Q: What chemical problem does this site on molybdopterin synthase, from Methanosarcinales archaeon ANME-1 ERB7, pose for a nanobody?

A: The largely helical surface mixes aromatic and aliphatic side chains with many charges. A binder must cover the oily parts without burying charges unpaired. All structures and binding changes here are computed, not measured.

Q: These are the sequences, each numbered sequentially rather than by an antibody scheme.

Target: MITEQDISIDGAVRAMKKSDIGAIVTFIGAVRADEGLKGMAVEIKDNAQAELEQLKRDAVDTFDIEAVEIIHRHGLLEVGDDIVAILVGAKHRTEAFRACEYLIDLLRINETIRLKELR

Starting nanobody: QVQLQESGGGLVQPGGSLRLSCAASGTESMLGPFGWYRQAPGKERELVASIPRNGRGTYAESVEGRFTISRDNVKNTLYLQMNSLKPEDTAMYYCRDQVYGSWGQGTQVTVSS

Modelled complex:
């Protein structure tokens, strides 16, 4: 899901809970207060939503996990704002951690979503 | 479970080319996506390119159009063709099995005038 709105982590976790899920791993990327950094511009292409859905399907097909949710903001973000939340639900924690790291790595090089530091 | 060995690094002039290889061994090698990562001194390790078992590679913006990731599932080998090399490409390059998380020991690439 791509949105300009603040990310509700509690809402996303509650929506993912199911009897088959014994572990939920959550990653939150936020704009850090680095020296000279004033904010972040997040730019998206028209196919960004479709590419996110494909990445979620690829993760479910590749890892032994039950659910994936990706919530990515776009537009102008300030220091301290959440940029992205990735949630992975699985029966056991090892697969959830692995799939979450894979998703983080692939999102960082995703051509349809680009982050630019504002200084 | 999966052992990875990189090779093909070296010293090259700007504008030059290198081809990195990563030999995978062990049970179930080369079944999932693999990535090439790099780490320059004082920086975090970063994903440079990723390739699924079947399909085309995905690339970091900094290397797109210059680097090509490929894999040979018969030889269990991952490749990175690096063209038009720049000094900023200087780093230790690592291959990684992105399902099991295994890392190679790395191969140094140095681009200097």
């Amino acid at each position: 899901m791509i949105t300009e709105q603040d990310i509700s982590i509690d809402g996303a976790v509650r929506a993912m809970k199911k009897s088959d899920i014994g572990a939920i791993v959550t990653f939150i990327g936020a704009v850090r207060a680095d020296e000279g950094l004033k904010g972040m511009a997040v730019e998206i292409k028209d196919n960004a939503q479709a590419e996110l859905e494909q990445l979620k399907r690829d993760a479910v097909d590749t890892f032994d996990i039950e659910a994936v949710e990706i919530i990515h903001r776009h537009g102008l973000l300030e220091v301290g704002d959440d940029i992205v939340a990735i949630l992975v639900g699985a029966k056991h924690r090892t697969e959830a951690f692995r799939a979450c790291e894979y998703l983080i790595d692939l999102l960082r090089i995703n051509e349809t979503i680009r982050l630019k530091e504002l200084r | 479970q999966v052992q990875l060995q990189e090779s093909g690094g070296g010293l090259v002039q700007p504008g030059g080319s290198l081809r990195l290889s990563c030999a995978a061994s062990g049970t179930e090698s080369m079944l999932g996506p693999f990535g090439w990562y790099r780490q320059a001194p004082g920086k975090e390790r970063e994903l440079v390119a990723s390739i699924p078992r079947n399909g085309r590679g995905t690339y970091a913006e900094s290397v797109e159009g210059r680097f090509t990731i490929s894999r040979d599932n018969v030889k269990n080998t991952l490749y990175l063709q690096m063209n038009s090399l720049k000094p900023e490409d200087t780093a230790m390059y690592y291959c990684r099995d992105q399902v099991y998380g295994s890392w190679g020991q790395g191969t140094q690439v140095t681009v200097s005038s």

Each trial alters the parent sequence, the best nanobody so far. What do p.Gln98Phe and p.Tyr100Ser do in CDR3?

A: Gln98 rests against target Tyr102, and the Tyr100 backbone hydrogen-bonds to target Arg98. The pair is predicted to strengthen binding and enters the parent sequence. Both contacts persist. Phenylalanine may suit the aromatic neighbor better, though either substitution could be responsible.

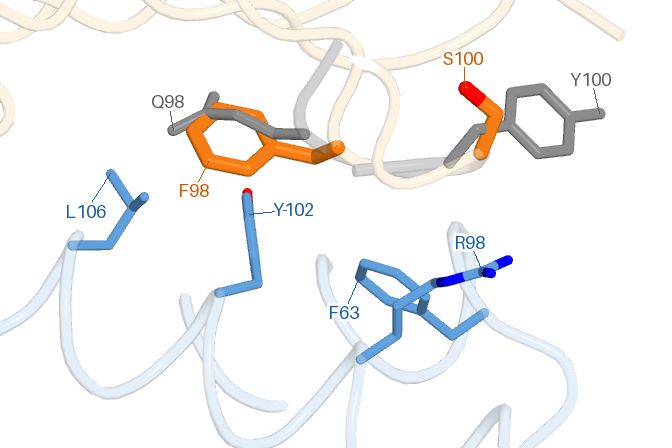
Substitutions p.Gln98Phe and p.Tyr100Ser near target Arg98 and Tyr102, with old side chains gray, new ones orange and target residues blue. Here and below, any dashes link polar atoms that lie close in one sampled model; the discussion ignores those that don't recur across predictions.

Q: What about p.Phe98Leu with p.Gly101Glu?

A: Phe98 lies on target Tyr102, while Gly101 grazes target Arg98. Predicted affinity decreases sharply. Leucine still reaches Tyr102, but the new glutamate sits near the target's own Glu101, probably repelling it, and two backbone hydrogen bonds to Arg98 disappear.

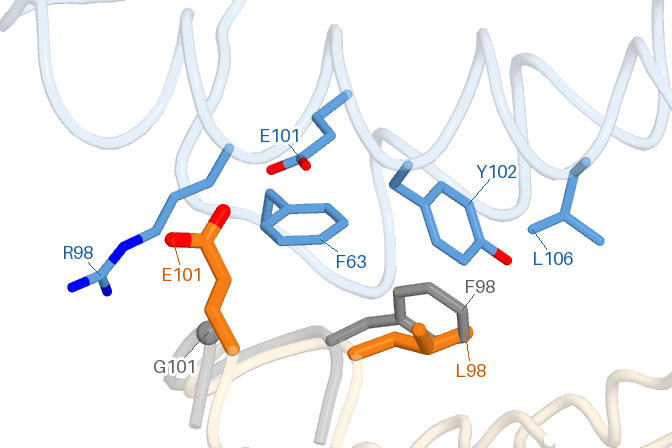
Substitutions p.Phe98Leu and p.Gly101Glu near target Arg98, Glu101 and Tyr102.

Q: And p.Arg96Tyr with p.Val99Tyr?

A: In CDR3, Arg96 forms a salt bridge with target Glu101, and the Val99 backbone bonds to target Arg98. These substitutions are predicted to weaken binding greatly. Tyr99 keeps the backbone bond, but Tyr96 offers Glu101 only a neutral hydrogen bond, likely a poor replacement for a charge pair.

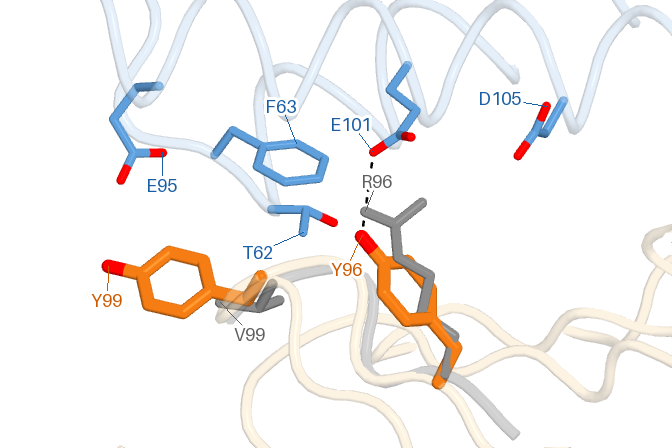
Substitutions p.Arg96Tyr and p.Val99Tyr near target Thr62, Phe63 and Glu101.

Q: How do p.Thr58Asp, p.Phe98Tyr and p.Ser100Ala fare?

A: Thr58 in CDR2 touches target Ile109, Phe98 meets target Tyr102, and the Ser100 backbone bonds to target Arg98. Predicted affinity decreases. Tyr98 adds contact with target Phe63 and Ala100 keeps the bond, but Asp58 only skims target Leu106 and Ile109. A carboxylate may suit that oily patch poorly.

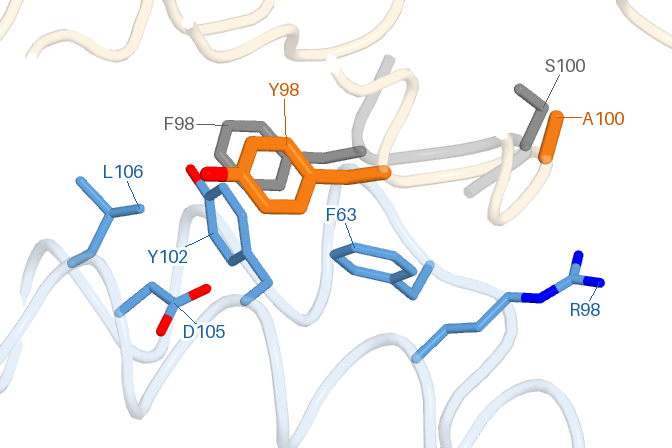
Substitutions p.Phe98Tyr and p.Ser100Ala near target Phe63, Arg98 and Tyr102.

Q: What does p.Val99Pro do alone?

A: Val99 bonds through its backbone to target Arg98. Proline is predicted to strengthen binding and joins the parent sequence. It settles against target Thr62, although positions 99 and 100 lose their bonds to Arg98. The new packing or a stiffer loop may compensate.

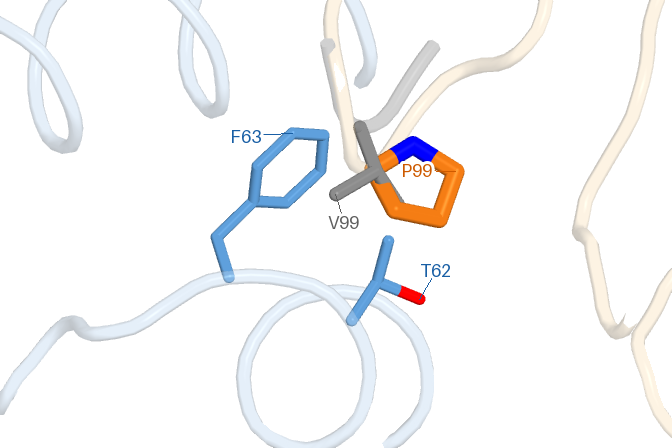
Substitution p.Val99Pro near target Thr62 and Phe63.

Q: And p.Pro99Ala?

A: Pro99 leans on target Thr62. With alanine, predicted affinity is essentially unchanged, and proline stays. Alanine trades that contact for the backbone bond to target Arg98, suggesting that a compact side chain matters more than the ring itself.

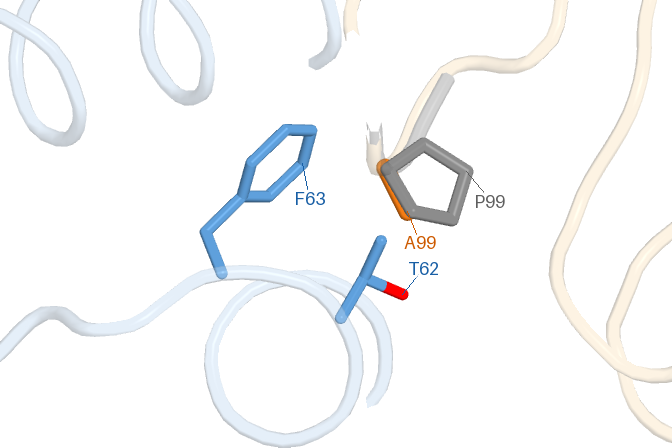
Substitution p.Pro99Ala near target Thr62 and Phe63.

Q: What follows from p.Tyr59Leu with p.Arg96Glu?

A: Tyr59 in CDR2 brushes target Ile109, and Arg96 pairs with target Glu101. The combination is predicted to weaken binding. Leu59 remains peripheral, while Glu96 has no lasting partner, again pointing to the lost salt bridge.

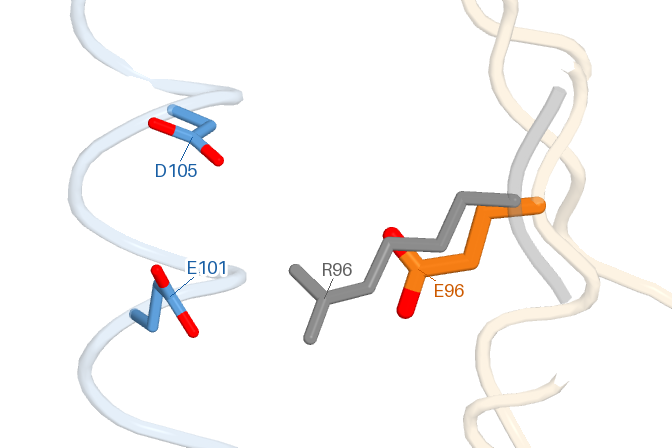
Substitution p.Arg96Glu near target Glu101 and Asp105.

Q: What about p.Arg53Val, p.Phe98Ile and p.Ser100Asp?

A: Arg53 in CDR2 hydrogen-bonds to the backbone of target Asp61, Phe98 now spans target Tyr102 and Leu106, and Ser100 grazes target Arg98. Predicted affinity decreases steeply. Ile98 and Asp100 make backbone bonds to Arg98, but Val53 loses its partner and Ile98 exchanges Leu106 for target Phe63. Either loss could contribute.

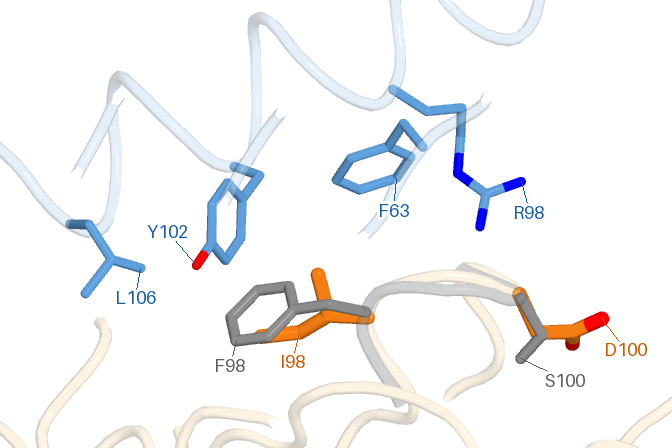
Substitutions p.Phe98Ile and p.Ser100Asp near target Phe63, Arg98, Tyr102 and Leu106.

Q: How does p.Pro33Ile affect CDR1?

A: Pro33 nestles against target Thr62 and Tyr102. Isoleucine is predicted to weaken binding greatly. It touches the same residues, but binder Arg53 loses its bond to target Asp61. Extra bulk may shift the neighboring loop, though the contacts hardly explain so large a drop.

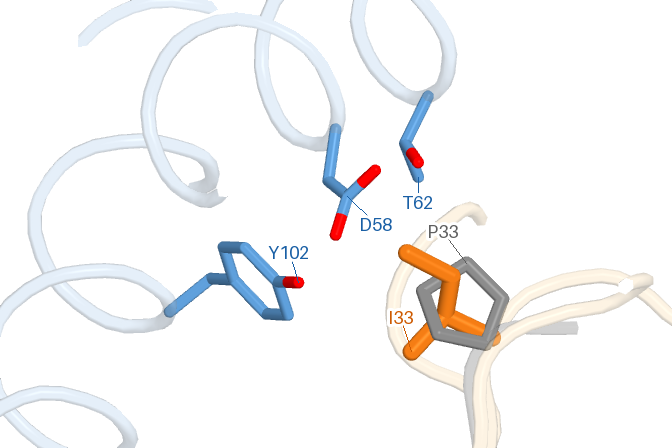
Substitution p.Pro33Ile near target Asp58, Thr62 and Tyr102.

Q: And p.Ser50Ile, p.Pro99Gly and p.Ser100Gln?

A: Ser50 in CDR2 skims target Leu106 and Ile109, Pro99 meets target Thr62, and Ser100 brushes target Arg98. A large decrease in predicted affinity follows. Ile50 presses on target Tyr102 and Leu106, and Gly99 and Gln100 make backbone bonds to Arg98. However, framework Leu47 leaves Leu106 and binder Arg53 loses its bond, perhaps through crowding.

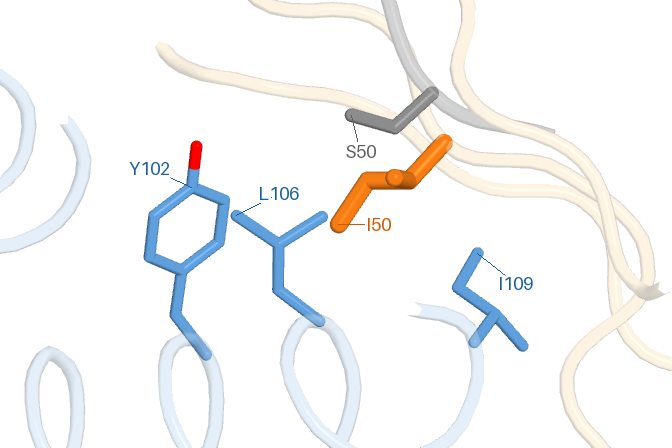
Substitution p.Ser50Ile near target Tyr102, Leu106 and Ile109.

Q: What happens with p.Arg53Lys and p.Thr58Arg?

A: Arg53 bonds to target Asp61, and Thr58 rests on target Ile109. Predicted affinity holds about level, so the parent sequence stands. Arg58 keeps Ile109 and adds a salt bridge to target Glu51, while Lys53 scarcely reaches Asp61. Gain and loss may cancel.

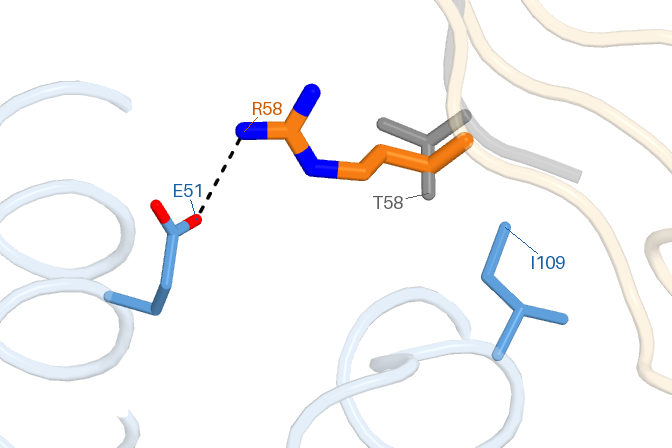
Substitution p.Thr58Arg near target Glu51 and Ile109.

Q: What about p.Ser50Met with p.Phe98Val?

A: Ser50 lies just within reach of target Leu106 and Ile109, while Phe98 covers target Tyr102 and Leu106. Together they are predicted to weaken binding markedly. Met50 takes up Tyr102 and Leu106, Val98 touches Tyr102 and target Phe63, and binder Pro33 loses Tyr102. Flexible methionine may not make up for the missing ring.

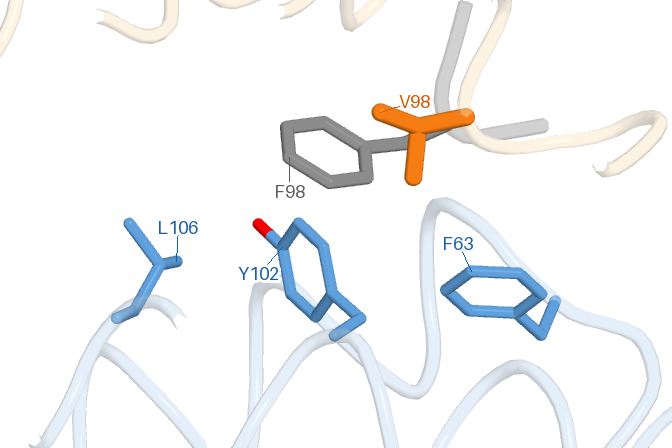
Substitution p.Phe98Val near target Phe63, Tyr102 and Leu106.

Q: And p.Pro33Leu, p.Ser50Asn and p.Pro99Ser?

A: Both prolines touch target Thr62, Pro33 also meets target Tyr102, and Ser50 grazes target Leu106 and Ile109. Predicted affinity decreases greatly. Leu33 retains its partners, Asn50 contacts Leu106 and Ser99 bonds to target Arg98, but binder Thr58 leaves Ile109. Bulk at 33 is again a suspect.

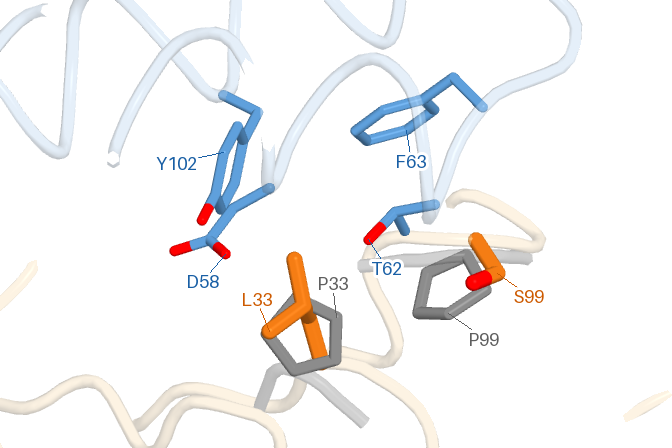
Substitutions p.Pro33Leu and p.Pro99Ser near target Thr62, Phe63 and Tyr102.

Q: How do p.Ser50Leu, p.Arg53Asn and p.Pro99Leu fare?

A: On the target, Ser50 skims Leu106 and Ile109, Arg53 bonds to Asp61, and Pro99 touches Thr62. This trial is predicted to weaken binding. Leu50 gains target Tyr102 and Leu106, and Leu99 adds target Phe63 and Arg98. Yet Asn53 only brushes Thr62 and binder Leu47 loses Leu106, so the added packing may displace useful contacts.

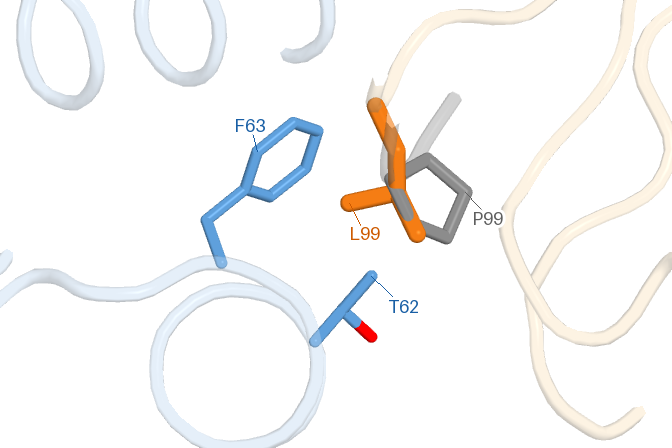
Substitution p.Pro99Leu near target Thr62 and Phe63.

Q: What about p.Pro33Gly with p.Pro99Ile?

A: Both prolines lie against target Thr62, and Pro33 also against target Tyr102. Predicted affinity decreases sharply. Ile99 keeps Thr62 and bonds to target Arg98, but Gly33 loses Tyr102 and hardly reaches Thr62, possibly leaving a gap and a looser loop.

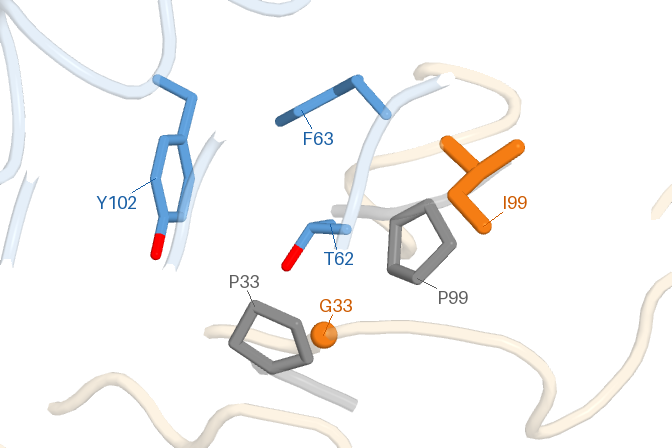
Substitutions p.Pro33Gly and p.Pro99Ile near target Thr62, Phe63 and Tyr102.

Q: And p.Ser50Phe, p.Phe98Asn and p.Gly101Ser?

A: Ser50 brushes target Leu106 and Ile109, Phe98 covers target Tyr102 and Leu106, and Gly101 grazes target Arg98. The set is predicted to weaken binding severely. Phe50 meets Tyr102 and Leu106, Ser101 touches Arg98, and Asn98 keeps only Tyr102. A ring at 50 apparently cannot stand in for one at 98.

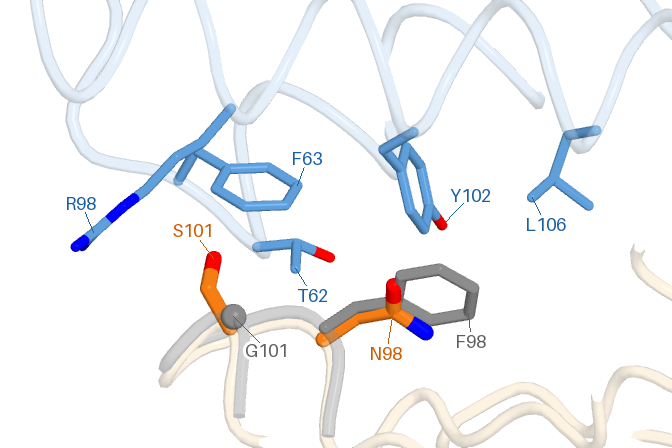
Substitutions p.Phe98Asn and p.Gly101Ser near target Arg98, Tyr102 and Leu106.

Q: What do p.Pro33Thr, p.Pro52Thr and p.Gly57Lys do?

A: Pro33 rests on target Thr62 and Tyr102, while Pro52 and Gly57 in CDR2 have no stable partners. Predicted affinity increases, and all three enter the parent sequence. Thr33 keeps its packing and hydrogen-bonds to Thr62, Thr52 meets target Asp58, and Lys57 stays free. Binder Arg53 loses its bond, but binder Arg56 now touches target Gln54 and forms a salt bridge with Asp58. These polar contacts plausibly help, though no substitution is isolated.

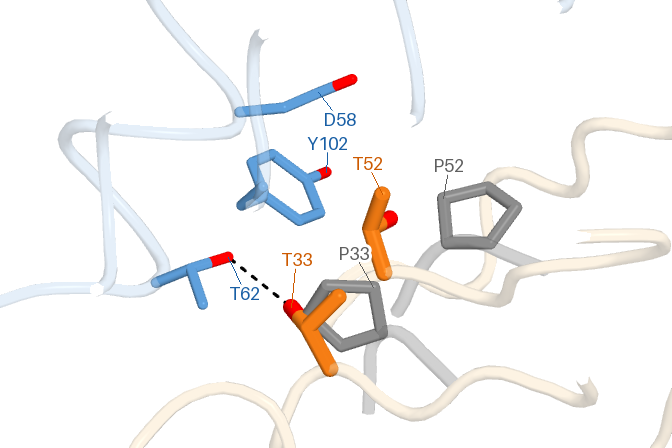
Substitutions p.Pro33Thr and p.Pro52Thr near target Asp58, Thr62 and Tyr102.

Q: Which design is best overall?

A: The one carrying p.Pro33Thr, p.Pro52Thr, p.Gly57Lys, p.Gln98Phe, p.Val99Pro and p.Tyr100Ser. Its predicted affinity is far above the starting nanobody's, and its interface is confidently modelled.

Its sequence is: QVQLQESGGGLVQPGGSLRLSCAASGTESMLGTFGWYRQAPGKERELVASITRNGRKTYAESVEGRFTISRDNVKNTLYLQMNSLKPEDTAMYYCRDFPSGSWGQGTQVTVSS

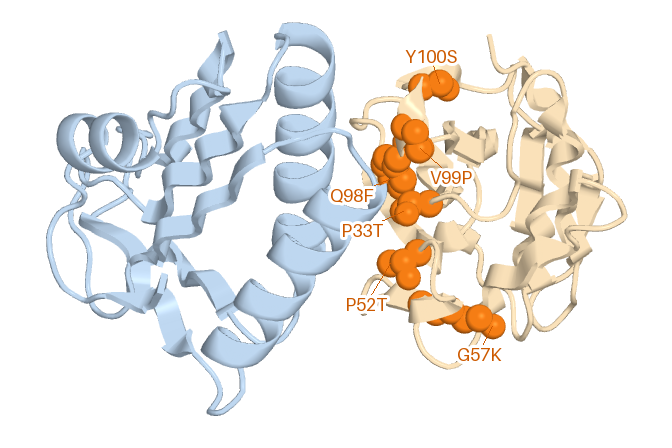
The final complex, with the target pale blue, the binder pale orange and side chains differing from the start as orange spheres.

Q: What does this target want from a binder?

A: The predictions favor a hydrophobic center: binder Phe98 against target Phe63 and Tyr102, with binder Leu47, Thr58 and Ala60 over the target's Leu106 and Ile109 patch. Beside target Thr62 they favor compact residues, threonine or proline at 33 and proline or alanine at 99.

Around that center, binder Arg96, Arg56 and Glu61 pair with target Glu101, Asp58 and Arg114 respectively. Binder Tyr37 hydrogen-bonds to target Asp105, and the CDR3 backbone to target Arg98.

The predictions disfavor isoleucine at 33. With less certainty, because the substitutions come in groups, they also disfavor leucine or glycine there, enlarging Ser50, replacing Phe98 or Arg96, and acidic residues at binder positions 58 and 101.